The target was an Arabidopsis Gnk2-homologous domain-containing protein: MYKHLLRKRCPRDKGAIIWYDQCLVDFSSLDTFGQINYDDNFCMPSTKNLIGDSISFEERLRLLDNLTEMAVTKIDRNIKGIKKAVLYAAGERRLGKNNLYGMVQCSGDLSVQGCNECMTYYTVHFQNCWKSKQGVRVLSRSCNFRYELYPFINPKGPYYTKF

The starting minibinder was: EGKIKVEIYHPPGLFEDEDDVEDFLSFLKDIFSDFFGDDDDEVEVTLEIPYYTPSDPDEEKVATLTFSGPINENWYIRIIPLAEGLRELAQ

Co-folded model of the target and the binder:
Amino acid sequence: MYKHLLRKRCPRDKGAIIWYDQCLVDFSSLDTFGQINYDDNFCMPSTKNLIGDSISFEERLRLLDNLTEMAVTKIDRNIKGIKKAVLYAAGERRLGKNNLYGMVQCSGDLSVQGCNECMTYYTVHFQNCWKSKQGVRVLSRSCNFRYELYPFINPKGPYYTKF
Amino acid sequence: EGKIKVEIYHPPGLFEDEDDVEDFLSFLKDIFSDFFGDDDDEVEVTLEIPYYTPSDPDEEKVATLTFSGPINENWYIRIIPLAEGLRELAQ
């Protein structure tokens, strides 16, 4: 179980970032919309290791890459006046005896390129944290992702894909 | 002079109904009050926050959030609902 501890920071001259269990709130005195922020991130792996070759690192990375592609190609037609990528996708893939479940979310101010860059950075640079684990939750200011061997997102919800 | 720009970045359909939206807006109101405070010298600011519901995904709806705060400088606020935190599947 990946329960994130709530953090609350008092306001300062430059701003604050606060992680709640249901949202990230970022207060800044600088207009950095559209830019990836690599400060402050958390990798919270499962305590359970993968056994043998049941699900390879490549298969887990491929699911996250597939979800990232879906996040940046699906258009959110509900944003008034602007066609913009949804920047969110969830889904599952059956792999032998197991099902792999995943989710990708980028901050809505990122471009397609920004979301791809953010996801590439965090999946590559933190792989030692999660490569042997049954699941992980990675949180950053600009993008986040999760995978597990059990469902954690309602498959009836929006932008869900069974591969 | 000071301006506040707020962006809420959530996938469409994350909220199931108006009650979900009201709960989220109440939560945001608490966050903004903690950050900006309620000093007597502060200017009241009203934010209009667009959202969509699953039952009416093509209709942009607007919620209103009012707070008092010091607006002596520009503020750029990103609010990113975490999908797993709002629509977590019951185990």

All structures were modeled rather than measured, so every effect on binding is a prediction.

The first candidate, Y9F with Y76R, was likely a setback against the starting design, which remained the reference (the best design so far). In the binder's first strand, Y9 had touched target G108 and D109; in its fourth, Y76 had paired its backbone with target S28 and lain against S29, L30, D31 and F33. The candidate could not be placed reliably, leaving neither swap individually accountable.

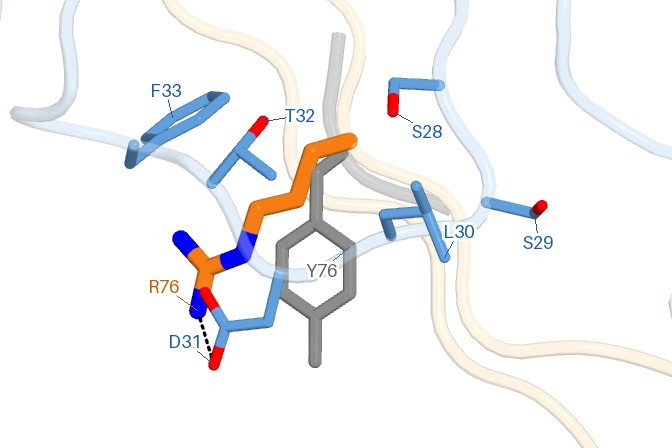
Y76R beside target S28 to F33, with the old side chain gray, the new one orange and target residues blue. Here and below, any dashes link polar atoms that lie close in one sampled model; the description keeps to bonds found in a majority of the models.

Following Y52R and A83M, predicted affinity fell sharply. Both were loop positions: Y52 had hydrogen-bonded to the backbone of target N78 and I79, and A83 had rested on target Y88. Methionine may have been too bulky there, but no dependable complex emerged to test this.

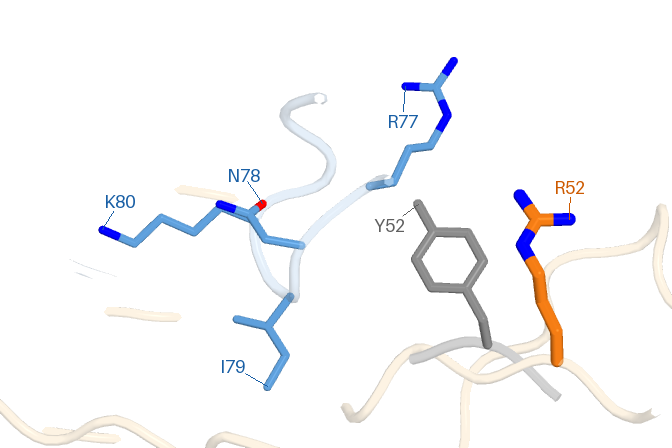
Y52R beside target R77, N78, I79 and K80.

Introduced together, F36Y, P81K and E88Y severely impaired modeled binding. Helix residue F36 had contacted target F27, P81 had made a backbone hydrogen bond to target Q105, and loop residue E88 had only grazed the target. The binding mode became uncertain, perhaps because the strand lost proline's rigidity or a hydroxyl entered a nonpolar contact.

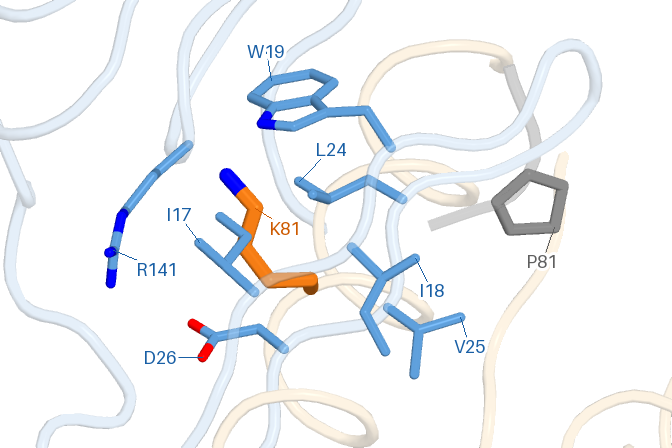
P81K, laid onto the reference pose, near target W19, L24, V25 and D26.

P11L with I77L yielded a much looser predicted binder, without a trustworthy pose. Loop residue P11 had leaned on target Y88, and I77 on target F27. Leucine favors strands less than isoleucine does, a possible cost that could not be separated from losing the proline.

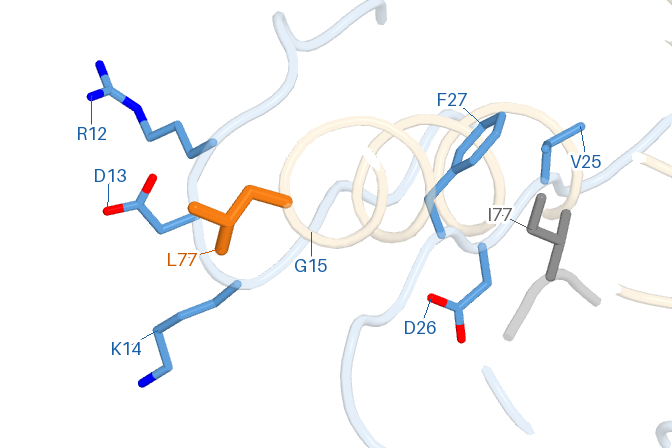
I77L, laid onto the reference pose, near target G15, V25, D26 and F27.

For F27N, Y52Q, P57N and E73R, the prediction was enhanced binding, and this candidate became the reference. In the helix, N27 kept the phenylalanine's contact with target Y20 but lost C23. Loop positions 52 and 57 gave up their hydrogen bonds around target N78, which evidently were dispensable. Where E73 had scarcely reached target D13, R73 hydrogen-bonded to its backbone, plausibly helped by replacing a like charge with an opposite one. Elsewhere, binder I31 gained contact with target I18 and binder E84 with M103. No single swap could be credited.

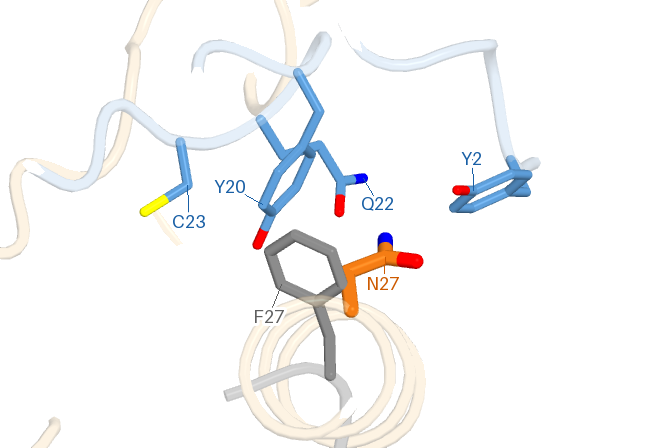
F27N beside target Y2, Y20, Q22 and C23.

The loop swaps D39E, L82F, A83G and G85A were likely a setback. F82 added target L24 and N144 to leucine's contacts with Q22 and C23, but G83 nearly let go of target Y88 and lost the hydrogen bond to Q105. A85 traded a backbone bond with target D21 for contact with Q22, while position 39 stayed clear of the target. Binder R87 also lost its bond to target N154. A looser loop may have outweighed the larger ring's gains.

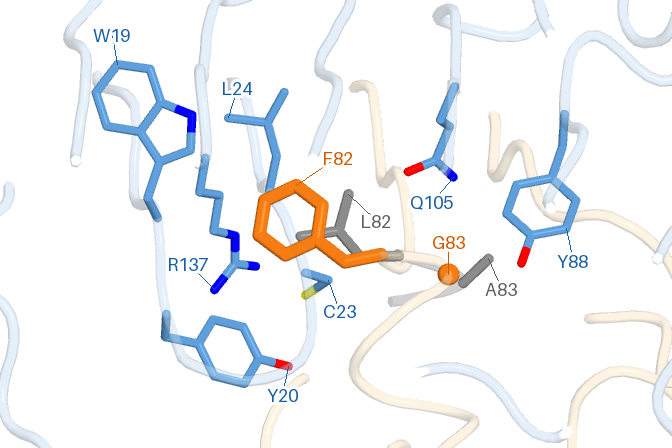
L82F and A83G near target W19, C23, L24, Y88 and Q105.

Predicted affinity dropped steeply following F35Y, W75H, R78K and A83V, and the pose became unreliable. Helix residue F35 and strand residue W75 had both covered target G15 and F27, while R78 had formed salt bridges with target D26 and D109. Making both rings more polar may have weakened that cover, although the shorter lysine, or valine against target Y88, could also have contributed.

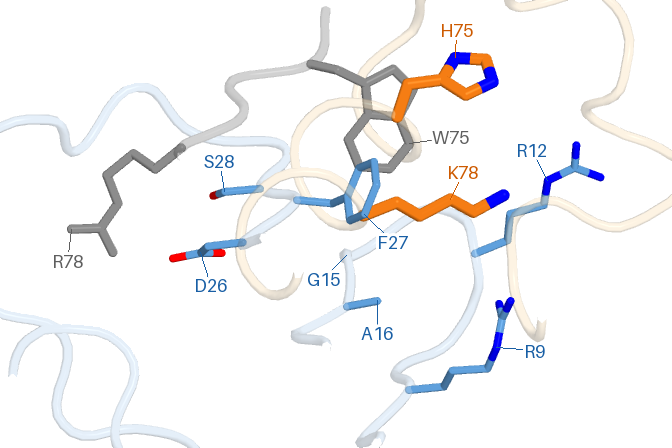
R78K and W75H, laid onto the reference pose, near target G15, A16, D26, F27 and S28.

Y76F, L82F and A90L together greatly impaired modeled binding, leaving no credible placement. They removed the hydroxyl from the ring beside target S29 to D31, enlarged the side chain at target Q22 and C23, and altered a tail position with no lasting contact. F82 had already appeared in a well-defined complex, which shifted suspicion to the other two.

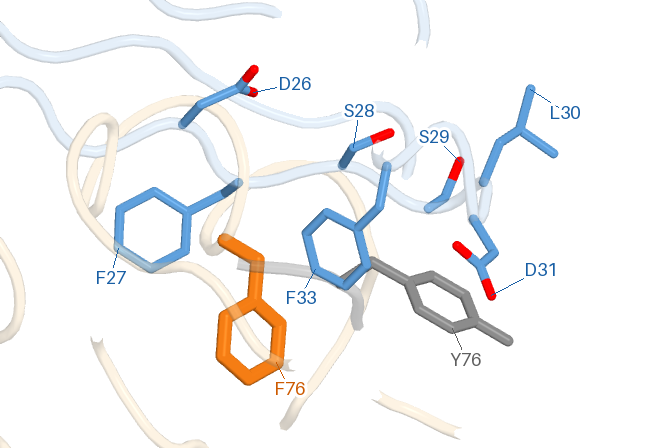
Y76F, laid onto the reference pose, near target S28 to D31 and F33.

Y76F with R87F also yielded a far looser predicted binder of uncertain orientation. Loop residue R87 had bonded to target N154 through its backbone, which phenylalanine could in principle also do. The recurrence of Y76F suggested that the tyrosine mattered, though the earlier contacts did not reveal why.

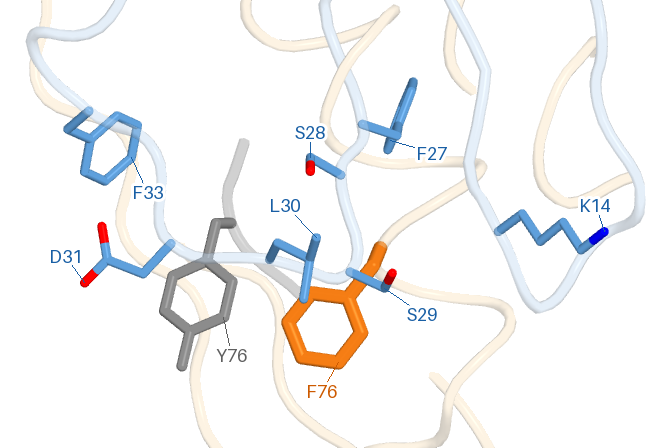
Y76F, laid onto the reference pose, near target K14, F27 to D31 and F33.

For Y9N, L82F, A83G and E84D, the prediction was essentially unchanged binding, and the reference stood. N9 lost target D109 but hydrogen-bonded to the backbone of V86 and C106. F82 spread onto target W19, L24, L139 and N144, whereas G83 lost Y88. The shorter D84 preserved salt bridges with target R137 and R146. With the backbone bonds of binder G85 and R87 also gone, gains and losses apparently canceled.

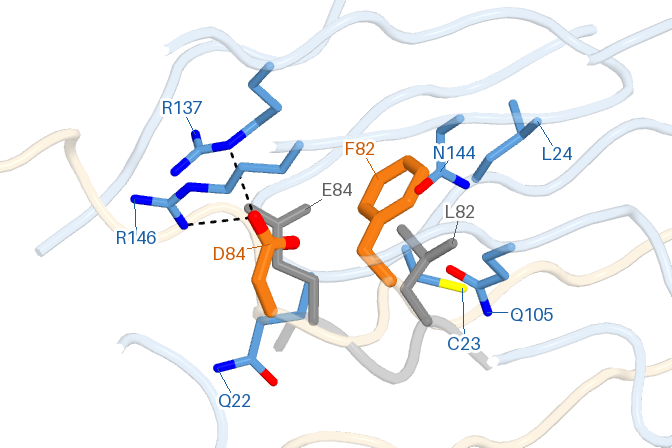
L82F and E84D near target Q22, C23, L24, R137, N144 and R146.

Y76F with R78K was likely a major setback. Both swaps were chemically conservative, but they altered residues whose backbones had paired with target S28 and D26, and no convincing complex formed. Their separate effects remained unresolved.

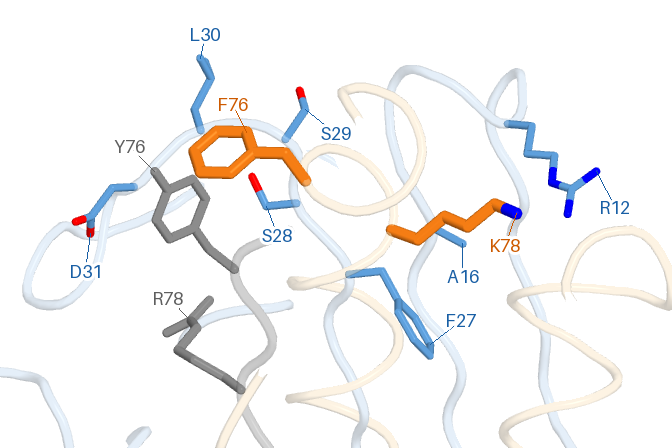
Y76F and R78K, laid onto the reference pose, near target F27 to D31.

Following F32I and G85A, predicted affinity increased, and both were carried into a new reference. In the helix, I32 touched target F27 as phenylalanine had. A85 lost glycine's backbone bond with target D21 and only brushed D21 and Q22. These contacts did not explain the gain, although alanine may have stiffened the loop.

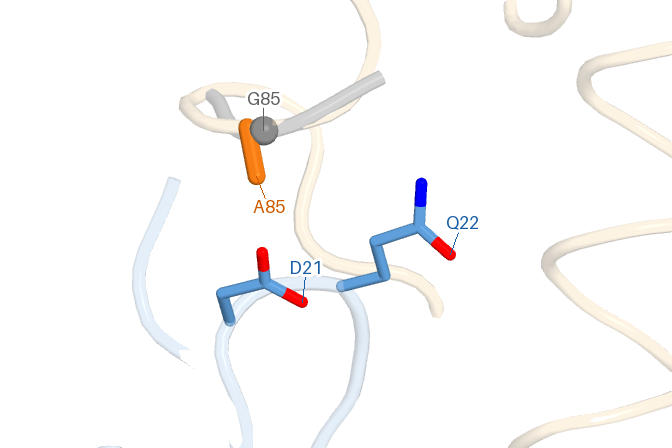
G85A beside target D21 and Q22.

N27F and R78K together severely impaired modeled binding. The restored helix phenylalanine reached target Y2 and C23 as well as Y20, so broader contact did not guarantee a better outcome. K78 kept the backbone pairing with target D26 and the salt bridge to D109, and touched F33, but lost the salt bridge to D26 and the hydrogen bond to R141. Lysine offers fewer hydrogen-bond donors than arginine, yet those losses alone could not be blamed.

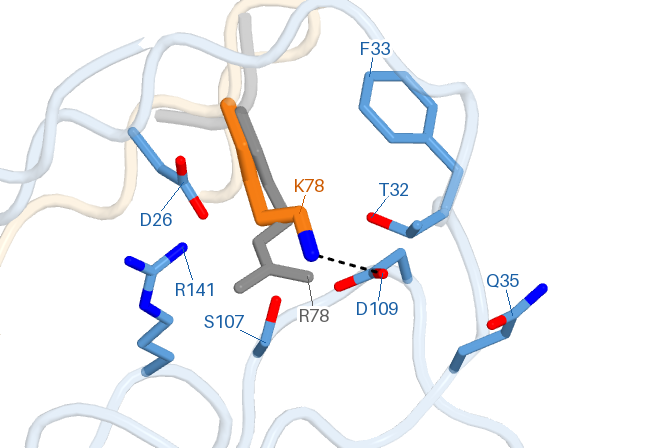
R78K beside target D26, F33, S107, D109 and R141.

P12G with Y76F yielded a much weaker predicted binder that could not be positioned with confidence. P12 had rested against target D76, and glycine would both remove that surface and loosen the loop. Once again, the tyrosine beside target S29 to D31 had also lost its hydroxyl.

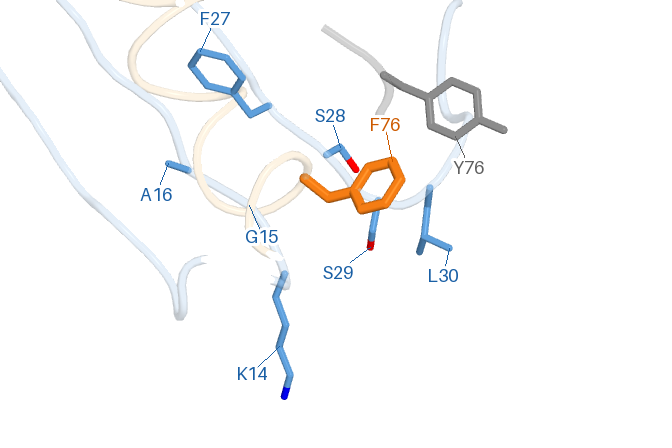
Y76F, laid onto the reference pose, near target K14 to A16 and F27 to L30.

For G13A, E16I, I31P and Y76W, the prediction was greatly reduced binding, with no settled pose. In the loop, G13 had skimmed target P158 and E16 had hydrogen-bonded to target N154, which an isoleucine side chain cannot do. I31 had contacted target I18, Y20, V25 and F27, and proline probably disrupted its helix. Any effect of the larger ring at position 76 was therefore obscured.

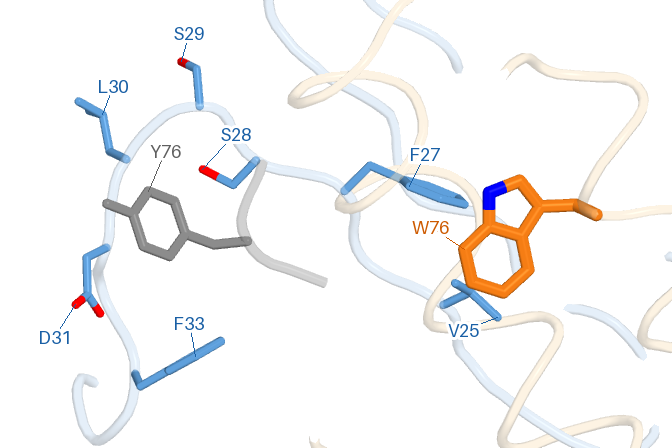
Y76W, laid onto the reference pose, near target V25, F27 to D31 and F33.

R78K, L82F and A83P were likely an improvement, and all were kept. K78 retained the backbone pairing with target D26 and the salt bridge to D109, so lysine was tolerable here, which cast more suspicion on its earlier partners, including N27F. F82 added target L24 to Q22 and C23. P83 lost the hydrogen bond to target Q105 but, unlike glycine, stayed against Y88. Since F82 had brought no net gain beside glycine, a rigid neighbor may have helped it, though no candidate isolated this.

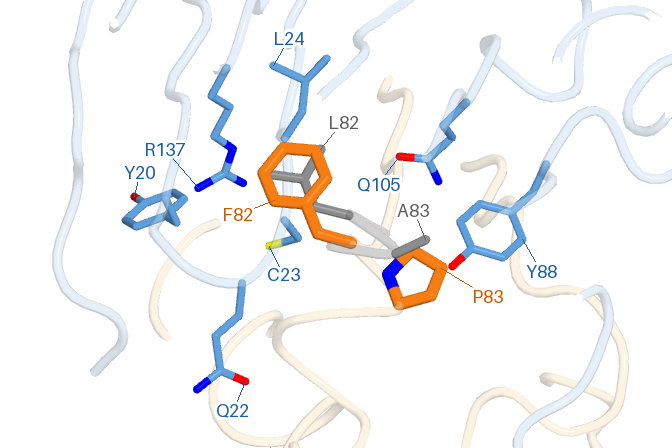
L82F and A83P near target Q22, C23, L24, Y88 and Q105.

This candidate was the best overall, with a confidently modeled interface and far better predicted binding than the start: EGKIKVEIYHPPGLFEDEDDVEDFLSNLKDIISDFFGDDDDEVEVTLEIPYQTPSDNDEEKVATLTFSGPINRNWYIKIIPFPEALRELAQ

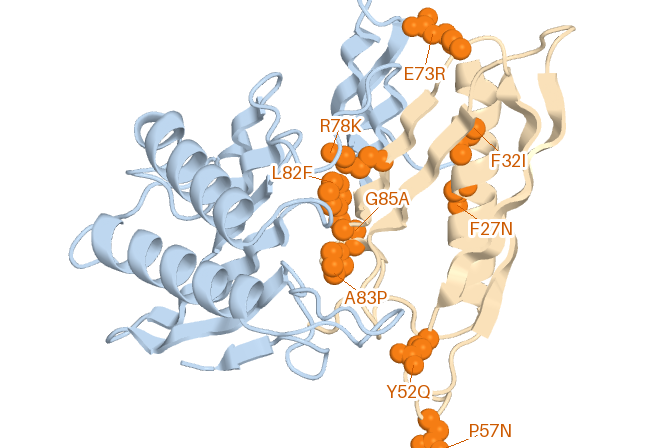
The final complex, with the target pale blue, the binder pale orange and side chains that differ from the start as orange spheres.

Against this target, the predictions favored a binder whose backbone at positions 76, 78, 80 and 82 paired with target S28, D26, L24 and Q22. Around that strand, they favored hydrophobic cover for target V25 and F27, supplied by binder I31, I32, F35, W75, I77 and I79. Charge was best placed as a basic residue at binder position 78 facing target D109, an acidic one at 84 facing R137, and possibly arginine at 73 near D13. The preferred loop had phenylalanine at 82, proline at 83 against target Y88 and alanine at 85, while the helix fared better with asparagine than phenylalanine at 27.

The predictions argued against replacing binder Y76, since every candidate that did so lost its reliable pose, although each carried other swaps. With the same caveat, they disfavored proline within the helix, more polar rings against target F27, methionine or valine at 83, and removal of the prolines at 11, 12 and 81.